User: The target is 1,4-alpha-glucan branching enzyme from Alphaproteobacteria.

Target sequence: MSASKTTTDHDTIRKWAESRDGHPARVKGASNGGLLRIDFGKPEERLEEISWEDFFRIFDENKLAFLFQDRTAEGKVSRFFKFIDRD

Starting nanobody: DVQLVESGGGLVQPGGSLRLSCAASGRITDDYAMGWFRQAPGKEREFIGAILLKIDKTYYALSEYGRFTISRDNSKNTLYLQMNSLRPEDTAVYYCAASDQAYLRRARGYEYWGQGTLVTVSS

Structure prediction before any mutation:
């Protein structure tokens, strides 16, 4: 299992997501501040696409960090991520 | 899609130990986080800890340092919370939660919840 990384750097997150066909989004109808998502083209969730500017504003306001994986243990590109709290 | 059932709650004396179980069924994959929360009367749900299934890594609330341990069985269908050195302030309903896109430490980021199991710590 490949190692995961954690970052709060906006450019790192954006580049990681965009290179994997991910788009910034939030859950429709969530409370103030919203619940952030990255949309990889699965239409099953109720997602509202937003700008990276809005994504990172919410990210910073909620003091989040981004836990992510570049590659799986098999060496394939990974889309695994989670939002965690900054410590 | 995912069903969670907690068990193992009950009455325990201060200083005692208790192990809670969370049986998970349904379509749970390695992309899921599973977590434990608790809610005391009149208070908001409080994060205890969580495990990221894909990387098998656990995260704990700082306030529970050293007293609580999260584990799971070899099948990865059951999550455990081992609670040691219990105190009256640990009295609460304990909840298991799961999500494939969780905000790890925040209750609002979890989609699936169990019914809860009551833990009472009293003489």
């Amino acid at each position: 299992m490949s190692a995961s990384k954690t970052t709060t750097d906006h450019d790192t997150i954006r580049k990681w997501a965009e290179s994997r066909d991910g788009h910034p989004a939030r859950v429709k109808g969530a409370s103030n501040g919203g619940l952030l998502r990255i949309d990889f083209g699965k239409p099953e969730e109720r997602l509202e696409e937003i700008s990276w500017e809005d994504f990172f504003r919410i990210f910073d306001e909620n003091k989040l960090a981004f836990l992510f994986q570049d590659r799986t243990a098999e060496g394939k590109v990974s889309r695994f991520f989670k939002f965690i709290d900054r410590d | 899609d995912v069903q969670l059932v907690e068990s193992g709650g009950g009455l325990v004396q201060p200083g005692g130990s208790l192990r809670l179980s969370c049986a998970a069924s349904g379509r749970i994959t390695d992309d899921y986080a599973m977590g434990w929360f608790r809610q005391a009367p009149g208070k908001e749900r409080e994060f205890i800890g969580a495990i990221l299934l894909k990387i098998d890594k656990t995260y704990y609330a700082l306030s529970e340092y050293g007293r609580f341990t999260i584990s799971r069985d070899n099948s990865k269908n059951t999550l455990y919370l081992q609670m040691n050195s219990l105190r009256p302030e640990d009295t609460a309903v304990y909840y298991c939660a799961a999500s494939d896109q969780a905000y790890l430490r925040r209750a609002r980021g979890y989609e699936y919840w169990g019914q809860g199991t009551l833990v009472t710590v009293s003489s």

Reply: All structures and outcomes here are computed predictions, untested by experiment.

User: Numbering each chain sequentially, what does the nanobody substitution D100N do in the first round?

Reply: Asp100, in CDR3, has no assignable contacts, because the starting design has no reliable placement on the target. The variant is predicted to bind worse. It also lacks a clear pose, so contacts cannot explain the cost of removing the charge.

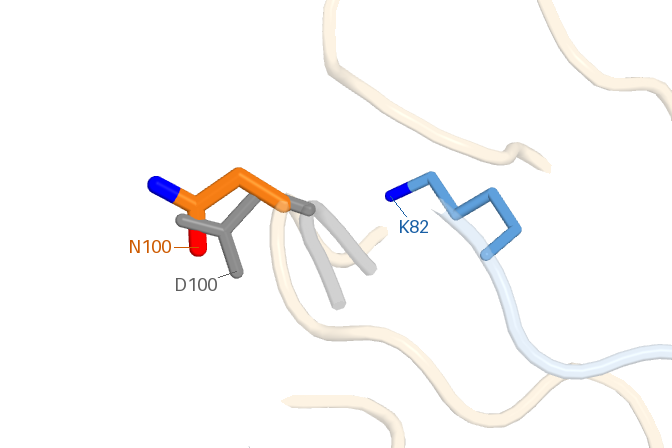
D100N near target Lys82, with the old side chain gray, the new one orange and target residues blue. In every panel, a dashed line is a polar contact in that particular model; the text counts only contacts that most of the models share.

User: What about D31Y?

Reply: Asp31, in CDR1, has no known partner. Tyrosine is computed to be unfavorable, and the pose stays uncertain.

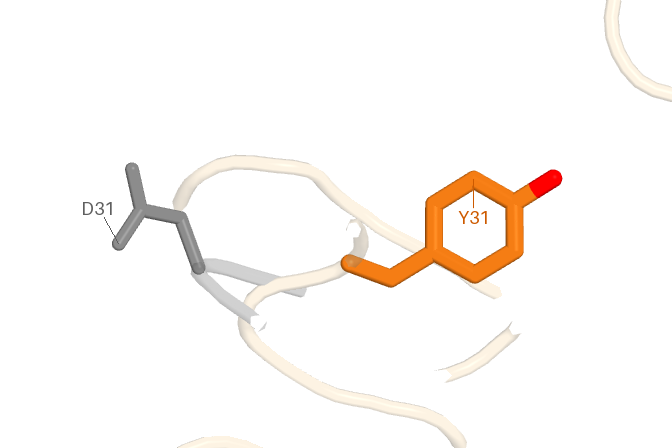
D31Y, with the old binder laid onto the new pose and no target residue nearby.

User: And I55L?

Reply: Ile55 is in CDR2, its contacts likewise undefined. Predicted binding is about the same. Leu55 rests against target Phe80, a reasonable hydrophobic pairing, but the start remains the incumbent.

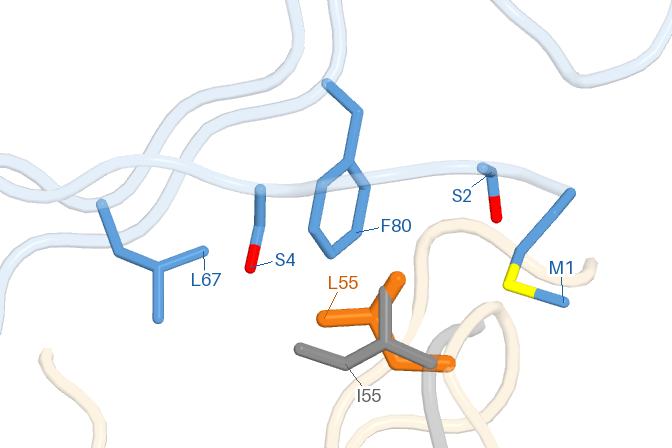
I55L with target residues including Leu67 and Phe80.

User: How does R106T fare?

Reply: This removes the long, charged side chain of CDR3's Arg106, which has no established partner. The change is computed to be neutral, and the placement remains unresolved.

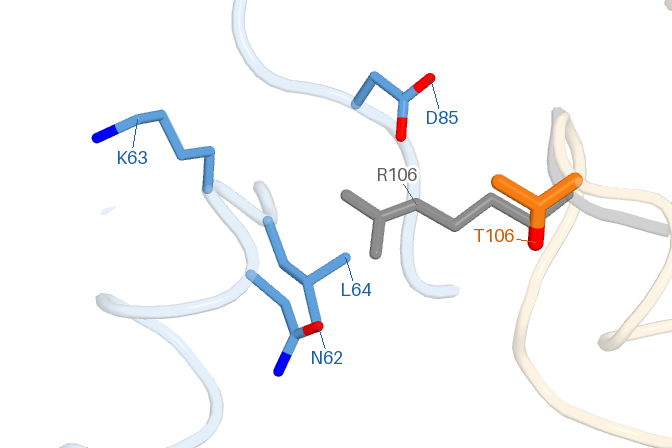
R106T with target Asn62, Lys63, Leu64 and Asp85.

User: What does D31F do?

Reply: Replacing the unplaced Asp31 with phenylalanine gives a poorer predicted binder. Neither aromatic residue helps here, and without a dependable pose the reason is unclear.

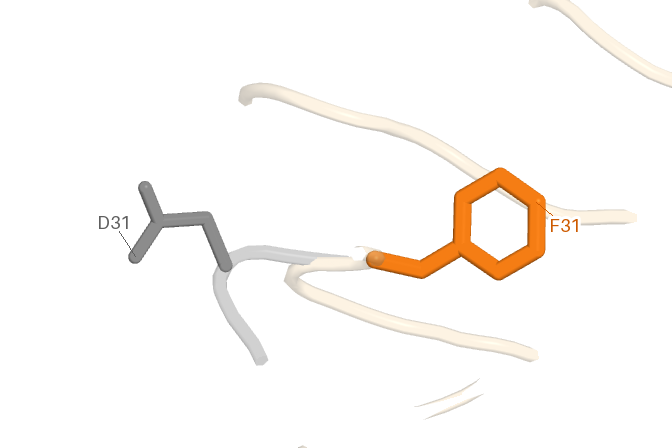
D31F, with the old binder laid onto the new pose and no target residue nearby.

User: And Y103T?

Reply: Tyr103, in CDR3, has no trustworthy contacts in the incumbent. The variant is predicted to bind about as well. Thr103 touches target Phe83, with no evident benefit.

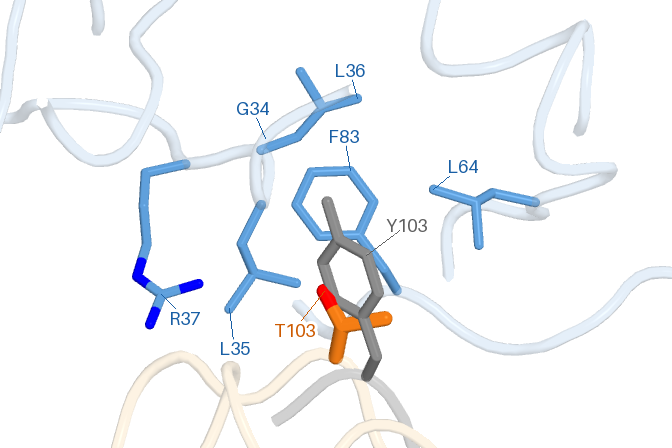
Y103T with target residues including Leu36, Leu64 and Phe83.

User: What happens with Y59F?

Reply: CDR2's Tyr59, whose partners are undetermined, loses its hydroxyl. Predicted binding hardly changes, although Phe59 lies against target Leu67.

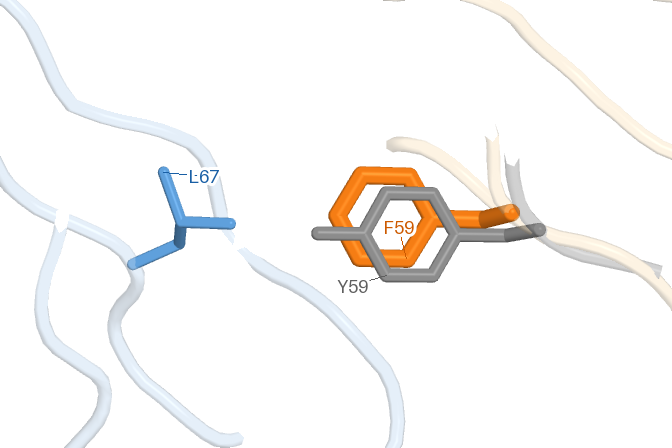
Y59F beside target Leu67.

User: How about A102Q?

Reply: Ala102, in CDR3, has no defined contacts. The longer, polar glutamine is computed to be unfavorable, and no credible pose emerges to explain why.

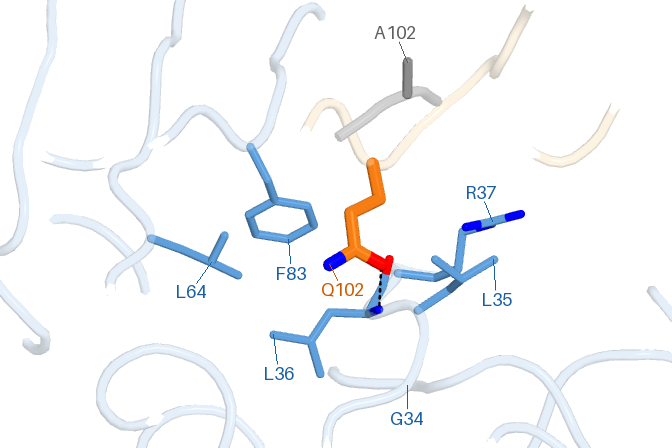
A102Q with target residues including Leu36, Arg37 and Phe83.

User: And A33I?

Reply: Ala33, in CDR1, has no known contacts either. Isoleucine leaves predicted binding roughly level. The larger side chain reaches target Lys82, but it is not kept.

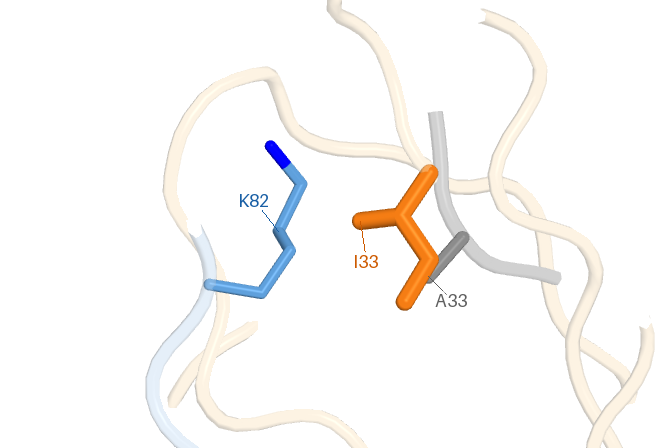
A33I beside target Lys82.

User: What does Y103R do?

Reply: It trades the ring of Tyr103, still unplaced, for a flexible, positively charged side chain. The result is a poorer predicted binder with no settled pose, so the start is still the incumbent.

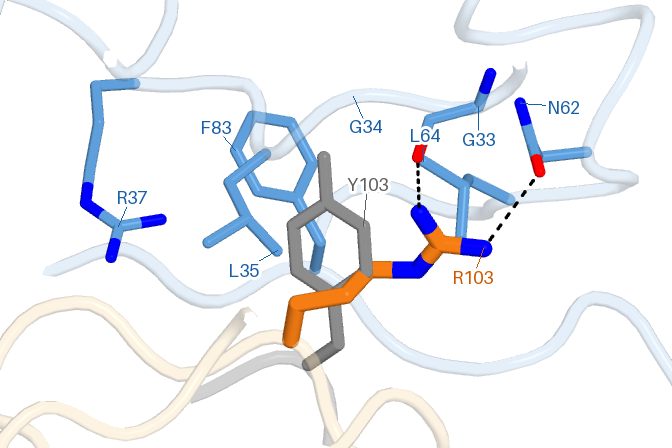
Y103R with target residues including Leu35, Leu64 and Phe83.

User: How about A102P?

Reply: Ala102, again without defined contacts, becomes proline. This variant is predicted to bind far better and becomes the incumbent. The nanobody now has a defined pose, though Pro102 only grazes target Lys82 and Phe83. Proline restricts the backbone as alanine and glutamine cannot, so it may hold CDR3 in a shape that suits this target strand.

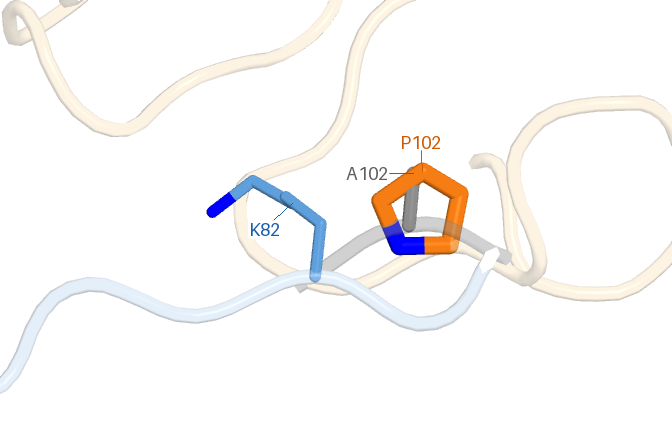
A102P beside target Lys82.

User: What does Y103L do on that background?

Reply: Tyr103 now sits against target Leu35, Leu36, Leu64 and Phe83 and hydrogen-bonds to the Leu36 backbone. Leucine is computed to be strongly unfavorable, and the reliable pose disappears. This patch probably needs both a broad ring and a hydrogen bond. Threonine's earlier neutrality may simply reflect having no settled interface to lose.

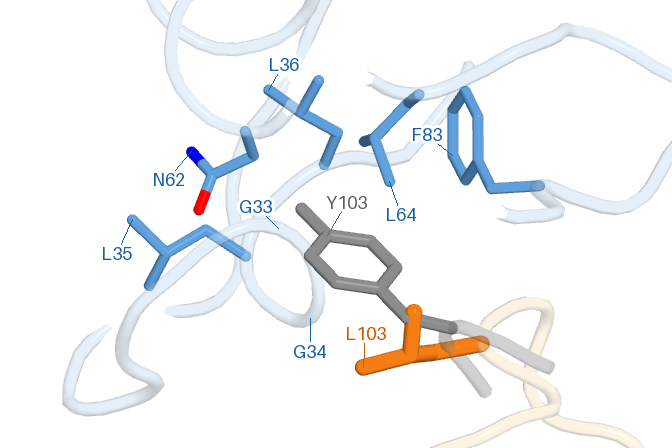
Y103L with target residues including Leu35, Leu36, Leu64 and Phe83.

User: And R105T?

Reply: Arg105, in CDR3, leans on target Asp85. Threonine makes a better predicted binder and is carried forward with Pro102. Thr105 hydrogen-bonds to Asp85, suggesting that a short hydroxyl-bearing side chain fits here better than a long one of complementary charge. Binder Arg106 also gains a hydrogen bond to the target's Lys63 backbone, and binder Glu111 a salt bridge to target Arg46, so the benefit may not be wholly local.

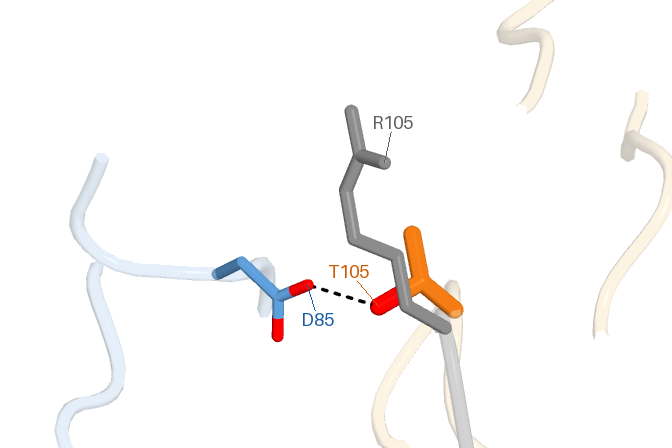
R105T beside target Asp85.

User: How does Q101Y fare?

Reply: Gln101, in CDR3, packs against target Arg37 and Phe81. It hydrogen-bonds to the target's Ile38 backbone and, through its own backbone, to Arg37. The variant is predicted to bind much worse. The pose shifts, and Tyr101 has only a backbone hydrogen bond to target Lys82. The bulky ring probably cannot fit where the slender glutamine does.

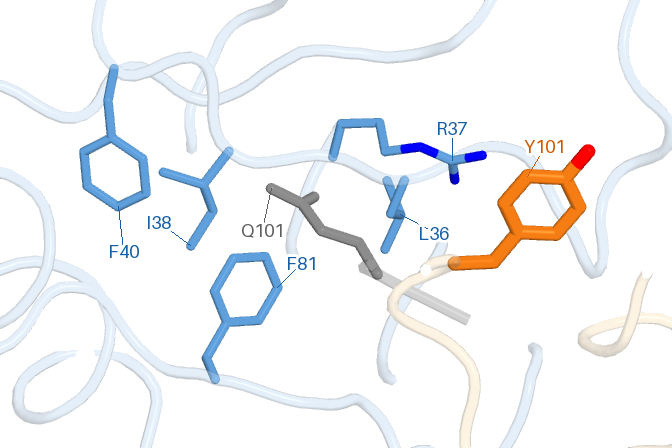
Q101Y with target residues including Arg37, Ile38 and Phe81.

User: What about D31P?

Reply: In the incumbent, the Asp31 backbone hydrogen-bonds to target Lys82. Proline gives a far poorer predicted binder, with no dependable placement. Its ring may force CDR1 into an unsuitable shape, since rigidity helps only when it favors the conformation the interface needs.

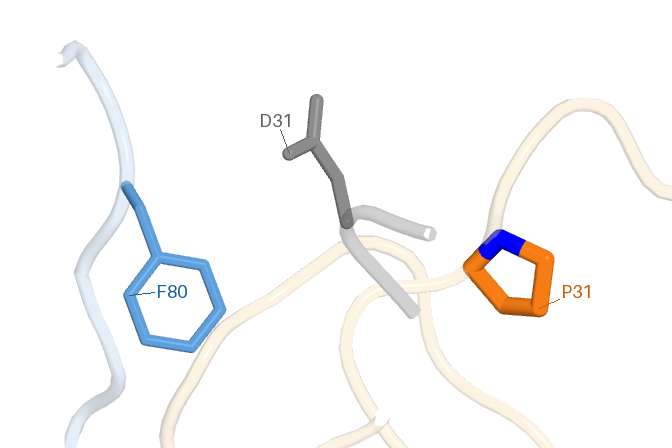
D31P near target Phe80, with the variant laid onto the earlier design's pose.

User: And S99Y?

Reply: Ser99, in CDR3, just brushes target Arg37. Tyrosine is computed to be unfavorable. It finds no steady partner, the pose moves, and binder Asp31 and Asp100 lose their backbone hydrogen bonds to target Lys82. The extra bulk may displace the loop while adding no contact of its own.

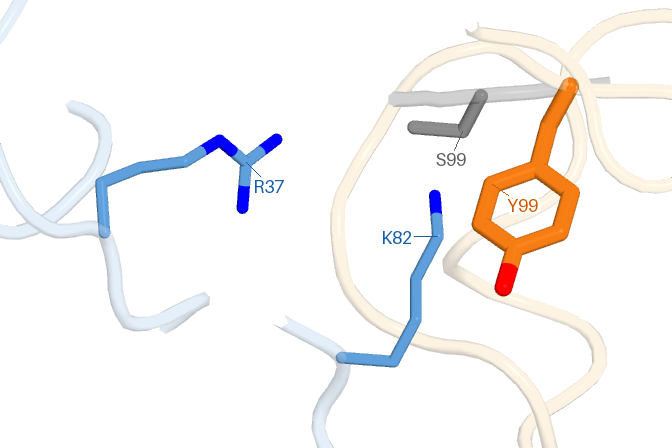
S99Y with target Arg37 and Lys82.

User: What happens with D100T?

Reply: Asp100 hydrogen-bonds through its backbone to target Lys82. The variant is predicted to bind better, so Thr100 joins Pro102 and Thr105 in the incumbent. Threonine itself scarcely meets Lys82, but the pose shifts: binder Leu52 and Tyr59 settle against target Leu67, and Tyr59 also against target Ile84. Meanwhile binder Asp31 loses its bond to Lys82, and binder Gln101 leaves target Arg37. The added hydrophobic packing plausibly outweighs these losses. Removing the charge may not be enough, since asparagine is unfavorable in the starting design.

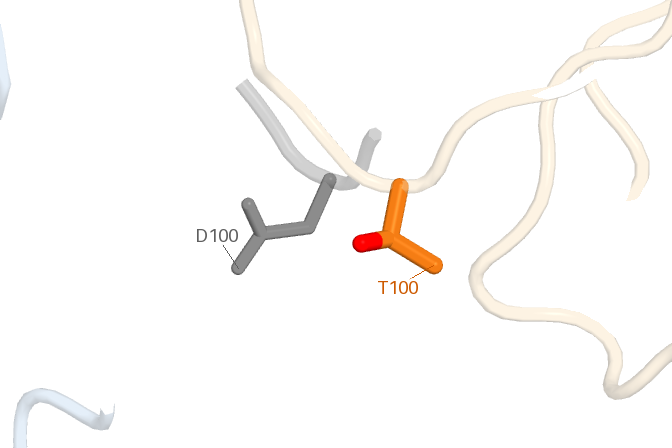
D100T, with no target residue close enough to be drawn.

User: How about T105G?

Reply: Thr105 rests on target Ile84 and hydrogen-bonds to both the backbone and side chain of target Asp85. Glycine is computed to be highly unfavorable. It makes only faint contact with Asp85, and the packing of binder Leu52 on target Leu67 and binder Tyr59 on Ile84 is lost. Threonine likely anchors the loop through a compact fit that neither glycine nor arginine matches.

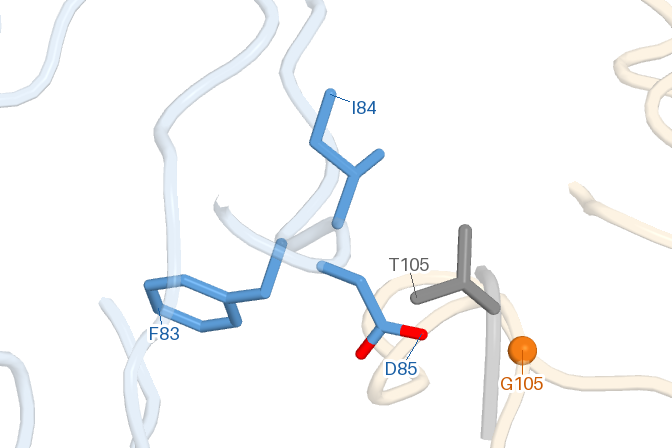
T105G with target Phe83, Ile84 and Asp85.

User: What does Y59F do in this incumbent?

Reply: Tyr59 now lies against target Leu67 and Ile84. This time phenylalanine is predicted to bind worse, so tyrosine stays. Phe59 only skims Leu67 and no longer packs against Ile84. The hydroxyl may help seat the ring in this pose, which would fit its making little difference in the unsettled starting design.

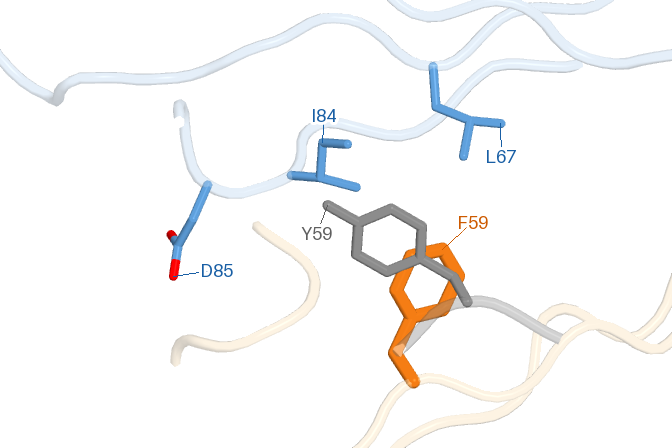
Y59F with target Leu67, Ile84 and Asp85.

User: Which design is best overall, and what does this target want from a binder?

Reply: The best is D100T+A102P+R105T, a far better predicted binder than the start, with a confidently modelled interface.

Its sequence: DVQLVESGGGLVQPGGSLRLSCAASGRITDDYAMGWFRQAPGKEREFIGAILLKIDKTYYALSEYGRFTISRDNSKNTLYLQMNSLRPEDTAVYYCAASTQPYLTRARGYEYWGQGTLVTVSS

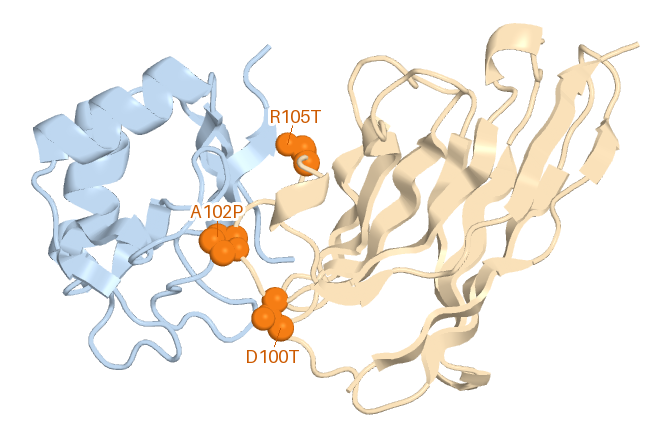
The final complex, with the target pale blue, the binder pale orange and the side chains of D100T+A102P+R105T as orange spheres.

The predictions favor a CDR3 shaped to lie along the target strand from Phe81 to Asp85. Binder Pro102 and Leu104 make backbone hydrogen bonds with the backbone of target Phe83, and the binder's Gln101 backbone bonds to target Lys82. Position 102 does best with rigid proline. Position 103 favors tyrosine, which covers target Gly34, Leu36, Leu64 and Phe83 and bonds to the Leu36 backbone. Threonine suits position 105, where it engages target Ile84 and Asp85, and position 100, where its benefit seems indirect.

Around this core, binder Leu52, Lys54, Ile55 and Tyr59 cover the hydrophobic surface of target Leu67, Phe80 and Ile84, with tyrosine preferred to phenylalanine at 59. Binder Arg106 forms a salt bridge with target Asp85, and binder Arg108 hydrogen-bonds to target Ser31 and Asn32, though no round tests either arginine in this pose.

The predictions argue against bulky tyrosine at binder positions 99 and 101, aromatic residues or proline at 31, leucine or arginine at 103, and glycine at 105.